# Designing a minibinder for an Arcanobacterium N-acyltransferase

The target is a predicted GNAT-family N-acyltransferase from Arcanobacterium, or possibly one domain of it. The site comprises a helical stretch, the loop that follows it and several neighboring loops.

Target sequence: MTVIKHLSGADDLSSVLALRLEVFVCEQNVPVELEKDQRDTASGTFHVAVLDDEQRVIGTGRIFRDDDGRVHIGRVVVKREFRGGGIGEAVMSELAGLALSEFSSQGMVTIYLFAQRAAIGFYERLGYVIESDDIVLDAGIEHKLMSRVLSVCEFQRQ

Starting binder, 64 residues: RRIEDVMTPEERERLRELFDEARRESNGRFSEDSMDEVFRRFAEEQGRPGEPEKLKEQLLELVQ

Co-folded model of the target and the binder:
């Protein structure tokens, strides 16, 4: 049985960051020329952690409002051995709930994300659409901007 | 600088193993102390016992 926890920027993020290091650095060989942001510990950033039966973080993602006022999901990772089992969907569902509870206006929120090529199909199945064919480099990896408009009424019917 | 200029594939796999061990040993209480211990052990194994904090900082910049 998995458990889902919410963390804020004020919490100890070491367990979440350890999974990111495992996936981005140890598995994916991410270039060191990345443009660092300061979002993880910022006021108004929320994190989701999915825990396995041994209380280890096996999935995570974050949500925040960026400098342009857009609500943005990022740093979505699932431990390799747990992929294909619904963990990524659970992360995204919890982040969507946070988007509505923390960032909505009049019961509506538009959620943005940058998707690696291999993940576009995953986000499309969750209702995200490609905003532009433009390619954005993040961590030296090609991404496309995607978005989803979500309402409290549609989310609660689920 | 690219990560392959900093760490070999074997070093990356060893670091991954140390994280897995530390997560198992933490009994669901993986903390900043756990993170620091991983980097201390890794730096010691690689012959760099005086630089674990620098390595931690460098690698965390890649994922934050």
């Amino acid at each position: 049985m998995t458990v889902i926890k919410h963390l804020s920027g004020a919490d100890d993020l070491s367990s979440v960051l350890a999974l990111r290091l495992e996936v981005f650095v140890c598995e994916q060989n991410v270039p060191v020329e990345l443009e660092k942001d300061q979002r993880d510990t910022a006021s108004g950033t929320f994190h989701v952690a999915v825990l396995d039966d041994e209380q280890r973080v096996i999935g995570t993602g974050r949500i925040f409002r960026d400098d342009d006022g857009r609500v943005h999901i990022g740093r979505v990772v699932v431990k390799r051995e747990f992929r294909g089992g619904g963990i990524g969907e659970a992360v995204m569902s919890e982040l969507a709930g946070l988007a509505l509870s923390e960032f909505s206006s009049q019961g509506m929120v538009t959620i943005y994300l940058f998707a690696q090529r291999a993940a576009i199909g995953f986000y499309e199945r969750l209702g995200y659409v490609i905003e532009s064919d433009d390619i954005v480099l993040d961590a030296g990896i090609e991404h496309k901007l995607m978005s989803r408009v979500l309402s409290v009424c549609e989310f609660q019917r689920q | 600088r690219r990560i392959e200029d900093v760490m070999t594939p074997e070093e990356r796999e060893r670091l991954r193993e140390l994280f897995d061990e530390a997560r198992r040993e933490s009994n669901g209480r993986f903390s900043e102390d756990s993170m620091d211990e991983v980097f201390r052990r890794f730096a010691e194994e690689q012959g760099r016992p005086g630089e674990p904090e620098k390595l931690k900082e460098q690698l965390l910049e890649l994922v934050q």

All structures and binding effects here are computed, and however plausible they look, none has been measured. Each design is made from the parent sequence, the best one so far, and compared with it. Substitutions are always in the binder.

## The binder's loops and helix 1

Is the target predicted to be bound less tightly after E4K, R12Y, S31G and V63A? These lie in two loops and helices 1 and 3, and have no dependable contacts because the starting binder cannot be placed reliably. Yes, predicted binding is weaker. The variant's position is also uncertain, so contacts offer no explanation, and the parent stays.

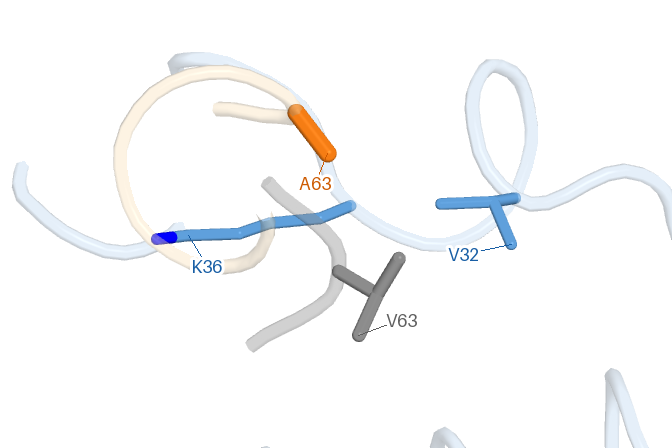
V63A near target V32 and K36, with the old binder laid onto the new pose, the old side chain gray, the new one orange and target residues blue. Only one of the repeated predictions is pictured each time, with dashes for its possible hydrogen bonds; the text follows the consensus of the predictions, so the two can differ.

Does R24T strengthen predicted binding? The original arginine, in helix 1, likewise has no trustworthy contacts. Yes, computed binding improves greatly. The binder now has a defined position, with its T24 hydrogen-bonded to target R56. Replacing a long, positive side chain with a small hydroxyl-bearing one probably removes repulsion from that arginine while giving it a partner. This becomes the parent sequence.

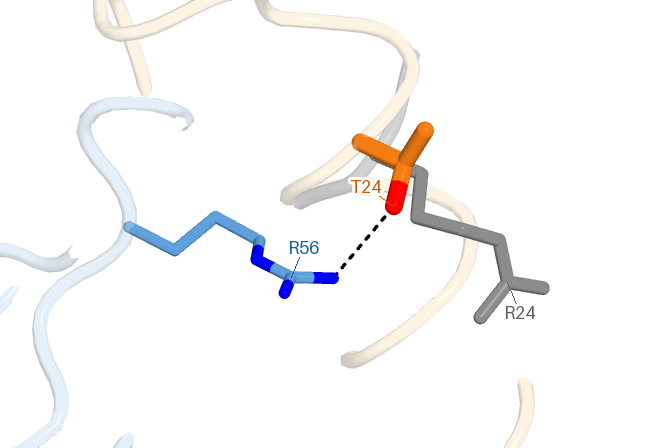
R24T beside target R56.

## The C-terminal end and the middle of the binder

How does Q64N stack up against the parent? The terminal glutamine rests against target L17 and K36, and its backbone hydrogen-bonds to target D37 and R75. The variant falls behind in predicted binding and is dropped. Asparagine keeps only the R75 bond. One carbon shorter, it may be unable to reach the surface that holds the chain end in place.

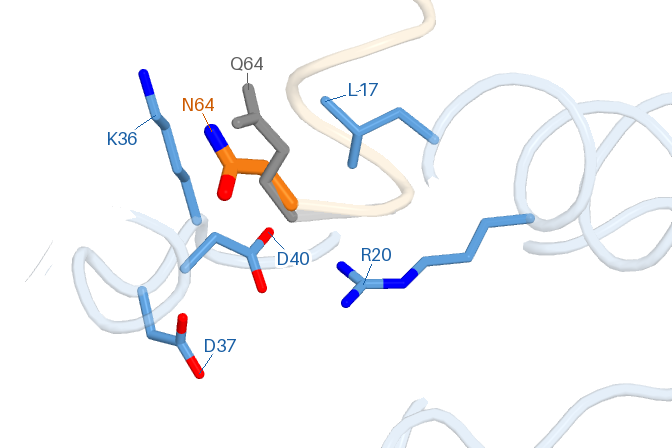
Q64N with target L17, R20, K36, D37 and D40.

Will F30L, E32L, F39W and V63A loosen the binder's modelled hold? Binder F30, in the middle loop, lies against target S14, S15 and A18. In helix 2, the E32 backbone bonds to target D12 and S14, and F39 touches target L21. Binder V63 nestles against target R20, L21 and F24, with backbone bonds to R20 and R75. Yes, the predicted hold is much looser, and the parent stays. No reliable placement remains. Resizing several nonpolar side chains may spoil the fit, but none can be singled out.

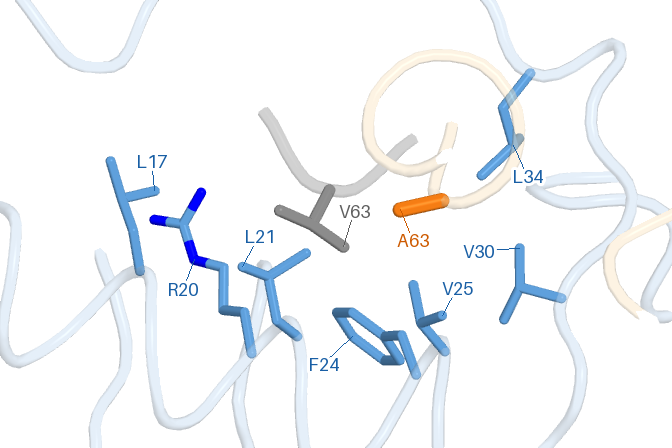
V63A laid onto the earlier pose, with target L17, R20, L21, F24, V25, V30 and L34.

Do D20Y, G28T and F30Q strengthen computed binding? Binder D20, in helix 1, forms a salt bridge with target K79, close to the like-charged target E22. In the middle loop, G28 grazes target E54 and Q55, while F30 covers target S14, S15 and A18. No, predicted binding gets far weaker, and all are discarded. The binder's position becomes uncertain. Losing the charge pair, the aromatic ring or glycine's flexibility could each contribute.

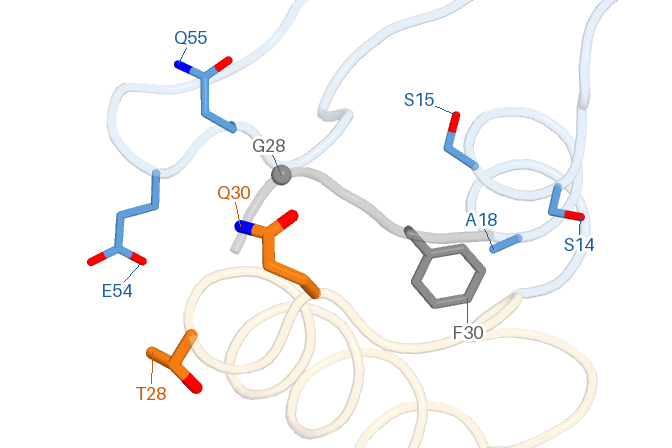
F30Q and G28T laid onto the earlier pose, with target S14, S15, A18, E54 and Q55.

How does the variant with R23G, E32G and V63L compare with the parent? Binder R23, in helix 1, pairs with target E22, bonds to the target's A18 backbone and leans on target R56, near the like-charged K79. Binder E32 supplies backbone bonds, and V63 sits against target R20, L21 and F24. The variant is far behind in predicted binding and is dropped. The model cannot settle on a placement. Glycines may destabilize the helices, and leucine may crowd the valine's niche.

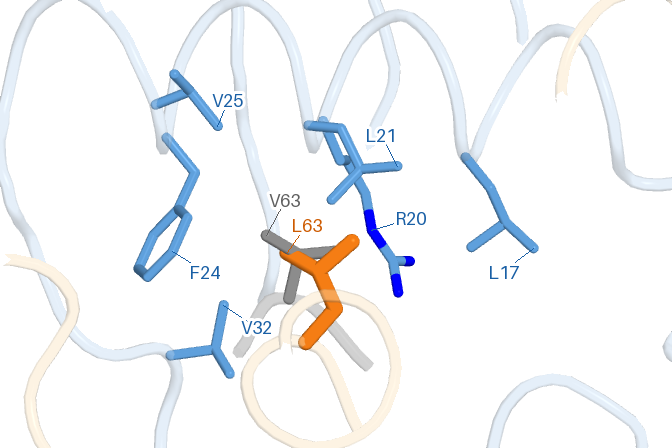
V63L with target L17, R20, L21, F24, V25 and V32.

Is the target expected to be bound less tightly after E4R, D20W, F30L and L62I? Binder E4, in the N-terminal loop, touches and hydrogen-bonds to target N29, and L62, in helix 3, meets target V25 and V32. Binder D20 and F30 hold their salt bridge and helix contact. Yes, predicted binding is far less tight, so the parent stays. With no dependable structure and such scattered changes, the cause is unresolved.

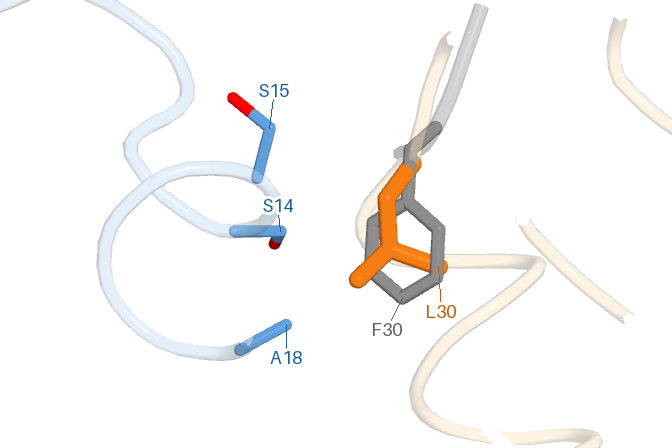
F30L laid onto the earlier pose, with target S14, S15 and A18.

Does F30Y alone strengthen modelled binding? The phenylalanine lies against target S14, S15 and A18. No, predicted binding gets much weaker, and phenylalanine is kept. Tyrosine touches the same residues, but hydrogen bonds disappear between binder R23 and target A18, and between binder E32 and target D12. The added hydroxyl may nudge the binder out of place, though the contacts only partly explain so large a loss.

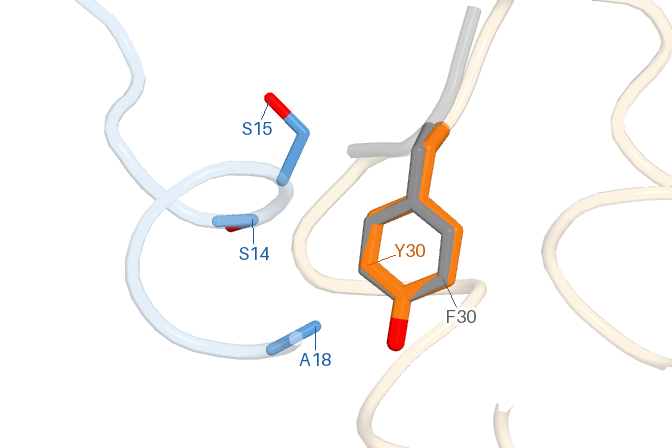
F30Y against target S14, S15 and A18.

## The N-terminal loop and the charged face of helix 1

How does the variant with E4D, R16E and E61V stack up? Binder E4 bonds to target N29, and E61, in helix 3, skims target L34 and K36. Binder R16, in helix 1, lies along target E22 and C26 and pairs with target E81, despite the nearby positive K79 and R80. The variant trails the parent badly in predicted binding and is dropped. Its placement is unreliable. A new negative charge facing the target's glutamates is a plausible cause, though untested alone.

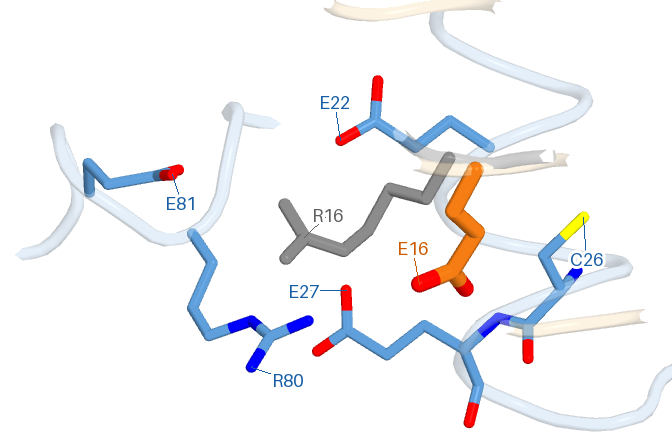
R16E with target E22, C26, E27, R80 and E81.

Will E4H, D20Q and S31H make computed binding less tight? Binder E4 engages target N29, D20 pairs with target K79, and the loop residue S31 only brushes target D12 and S14. Yes, predicted binding is much less tight, and the parent stays. The binder no longer docks convincingly. Removing acidic side chains that have polar partners may be responsible.

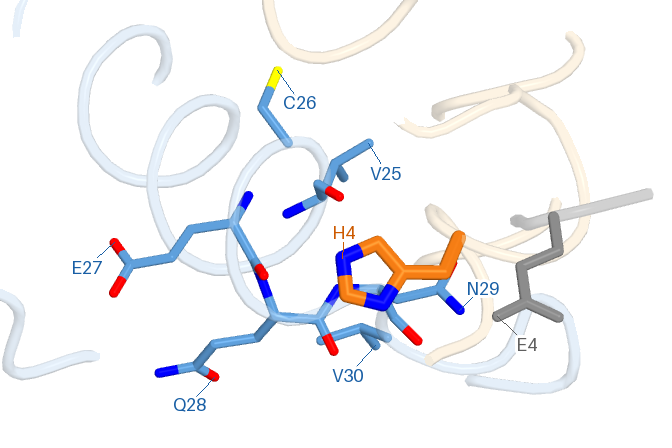
E4H laid onto the earlier pose, with target V25, C26, E27, Q28, N29 and V30.

Is D20N alone expected to strengthen binding? The aspartate sits between an attractive target K79 and a repulsive target E22. No, predicted binding gets weaker, and aspartate stays. Asparagine makes no lasting target contact, and binder R23 loses its bond to target A18. Since the shape hardly changes, the salt bridge probably outweighs the repulsion.

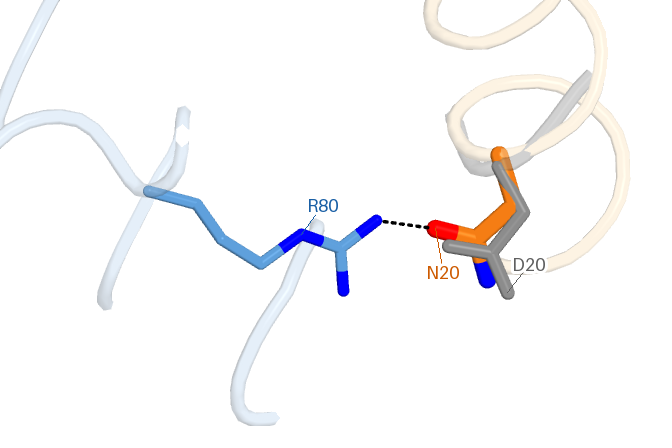
D20N near target R80, with the old binder laid onto the new pose.

How does the variant with R1V, R2K and R16Q compare? Binder R1 touches target V32 and bonds to it backbone to backbone, R2 lightly meets target N29, P31 and V32, and R16 pairs with target E81. The variant is far behind in predicted binding and is discarded. No position can be trusted. As in the R16E design, the partner for target E81 is gone, but accompanying substitutions again prevent a firm conclusion.

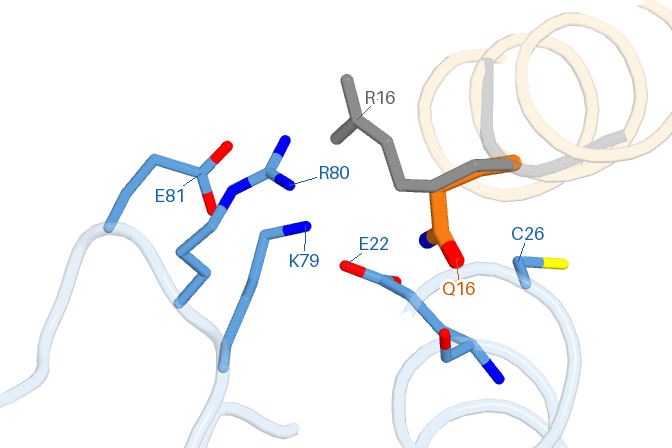
R16Q laid onto the earlier pose, with target E22, C26, K79, R80 and E81.

## Along the target helix and its flanking loops

Is the target predicted to be bound less tightly after V6I, L15F and E61S? Binder V6, in the N-terminal loop, grazes target V32; L15, in helix 1, touches target C26; and E61 skims target L34 and K36. No, it is predicted to be bound more tightly, and all three pass into the parent sequence. Isoleucine sits firmly against target V32, phenylalanine spans target L21, V25 and C26, and serine remains peripheral. Nearby contacts shift, with binder R2 gaining a bond to the target's G140 backbone and R23 losing its bond to target A18. Fuller coverage of nonpolar surface probably helps, although no substitution is isolated.

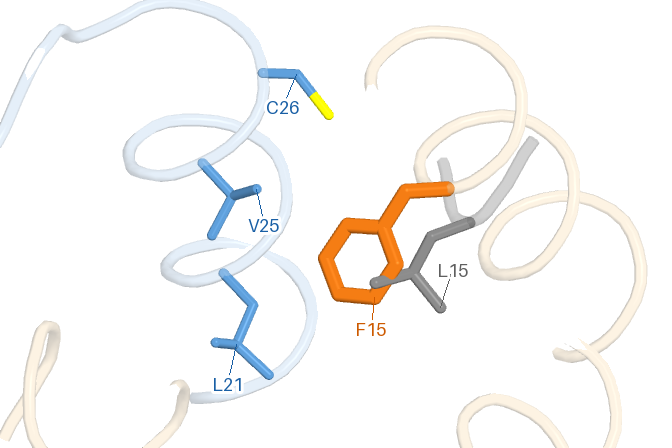
L15F against target L21, V25 and C26.

Do R2T, D20F, F30H and Q64R strengthen modelled binding? Binder R2 now lies along target N29, V30 and P31 and bonds to the N29 and G140 backbones. Binder D20 and F30 keep their earlier partners, and Q64 touches target L17, K36 and D40, with a backbone bond to D37. No, predicted binding gets far weaker, and the parent stays. The placement becomes doubtful. Positions 20, 30 and 64 have each proved sensitive alone, so the damage may be shared.

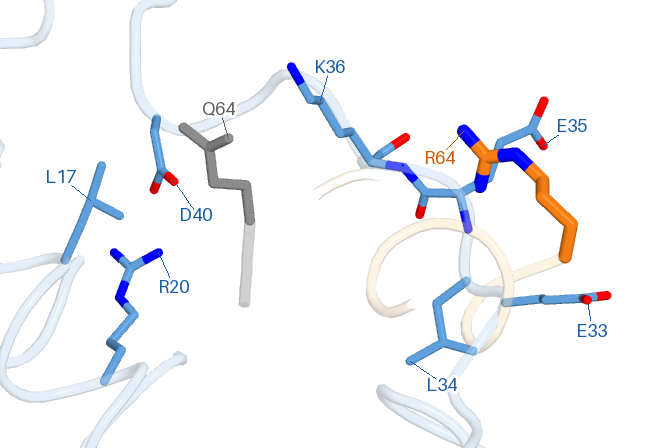
Q64R laid onto the earlier pose, with target L17, R20, E33, L34, E35, K36 and D40.

How does the variant with F19L, R23Q, E25K and S34T stack up? In helix 1, F19 touches target A18 and L21, while R23 pairs with target E22 but also lies near the positive target R56 and K79. Binder E25 and S34, in helices 1 and 2, have no persistent contacts. The variant comes out ahead in predicted binding and becomes the parent. Leucine adds contact with target E22, glutamine bonds to the target's S15 backbone while still touching R56, and binder K25 and T34 stay uninvolved. Binder D20 gains a salt bridge to target R56, though R2 loses its G140 bond. Removing a positive charge beside target R56 may help, as with R24T, but the credit belongs to the group.

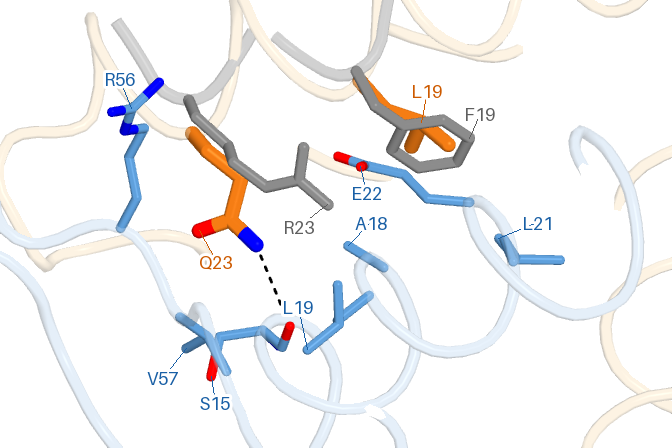
R23Q and F19L with target S15, A18, L19, L21, E22, R56 and V57.

Is the target expected to be bound less tightly after E32N? The glutamate bonds to target D12 and S14 through its backbone. No, predicted binding is about equal, and the parent stays. Asparagine keeps those bonds, which probably explains the tolerance. Binder L19 loses contact with target L21, and Q23 its bond to target S15, at no clear net cost.

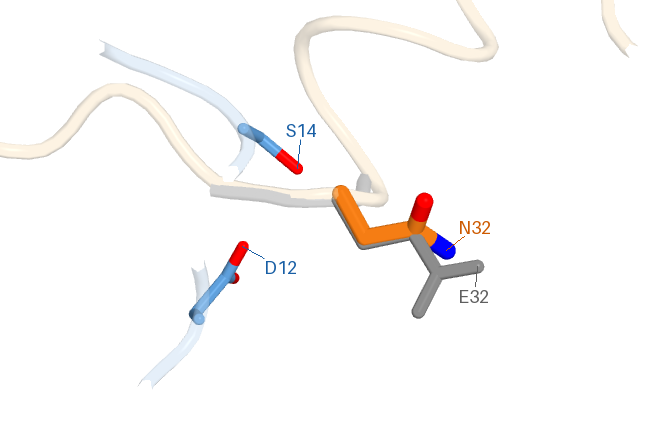
E32N beside target D12 and S14.

## The whole interface

The best design carries V6I, L15F, F19L, R23Q, R24T, E25K, S34T and E61S. It has a confidently modelled interface and is predicted to bind far better than the starting binder.

Its sequence: RRIEDIMTPEERERFRELLDEAQTKSNGRFSEDTMDEVFRRFAEEQGRPGEPEKLKEQLLSLVQ

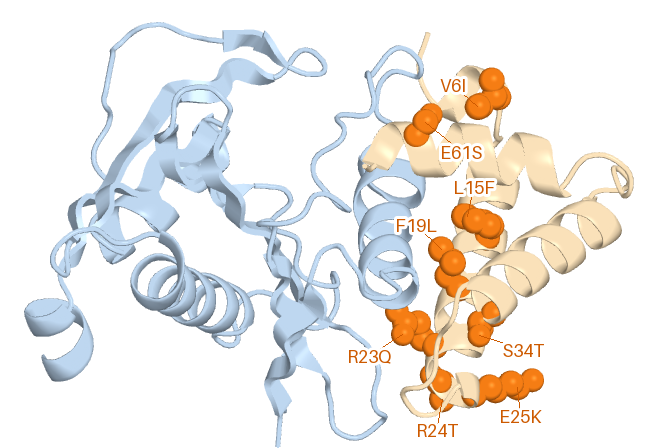
The final complex, with the target pale blue, the binder pale orange and side chains that differ from the start as orange spheres.

The predictions favor nonpolar cover for the target helix around L17, A18, L21, F24, V25 and C26, supplied by binder F15, L19, M35, F39, L59, L60 and V63. At binder position 30, they prefer phenylalanine to tyrosine against target S14, S15 and A18. The target's N29 to D37 loop takes backbone hydrogen bonds from both binder ends, nonpolar contact from I3, I6 and L62, and a bond from E4. Glutamine suits binder position 64 better than asparagine.

Near target R56 and K79, the predictions favor an acid at binder position 20 and neutral polar residues at 24 and, less certainly, 23. Arginine at 16 complements target E81, though it is never tested alone. Position 32 works through its backbone and accepts asparagine. The changes best avoided are restoring arginine at 24, neutralizing D20, adding a hydroxyl to F30 and shortening Q64.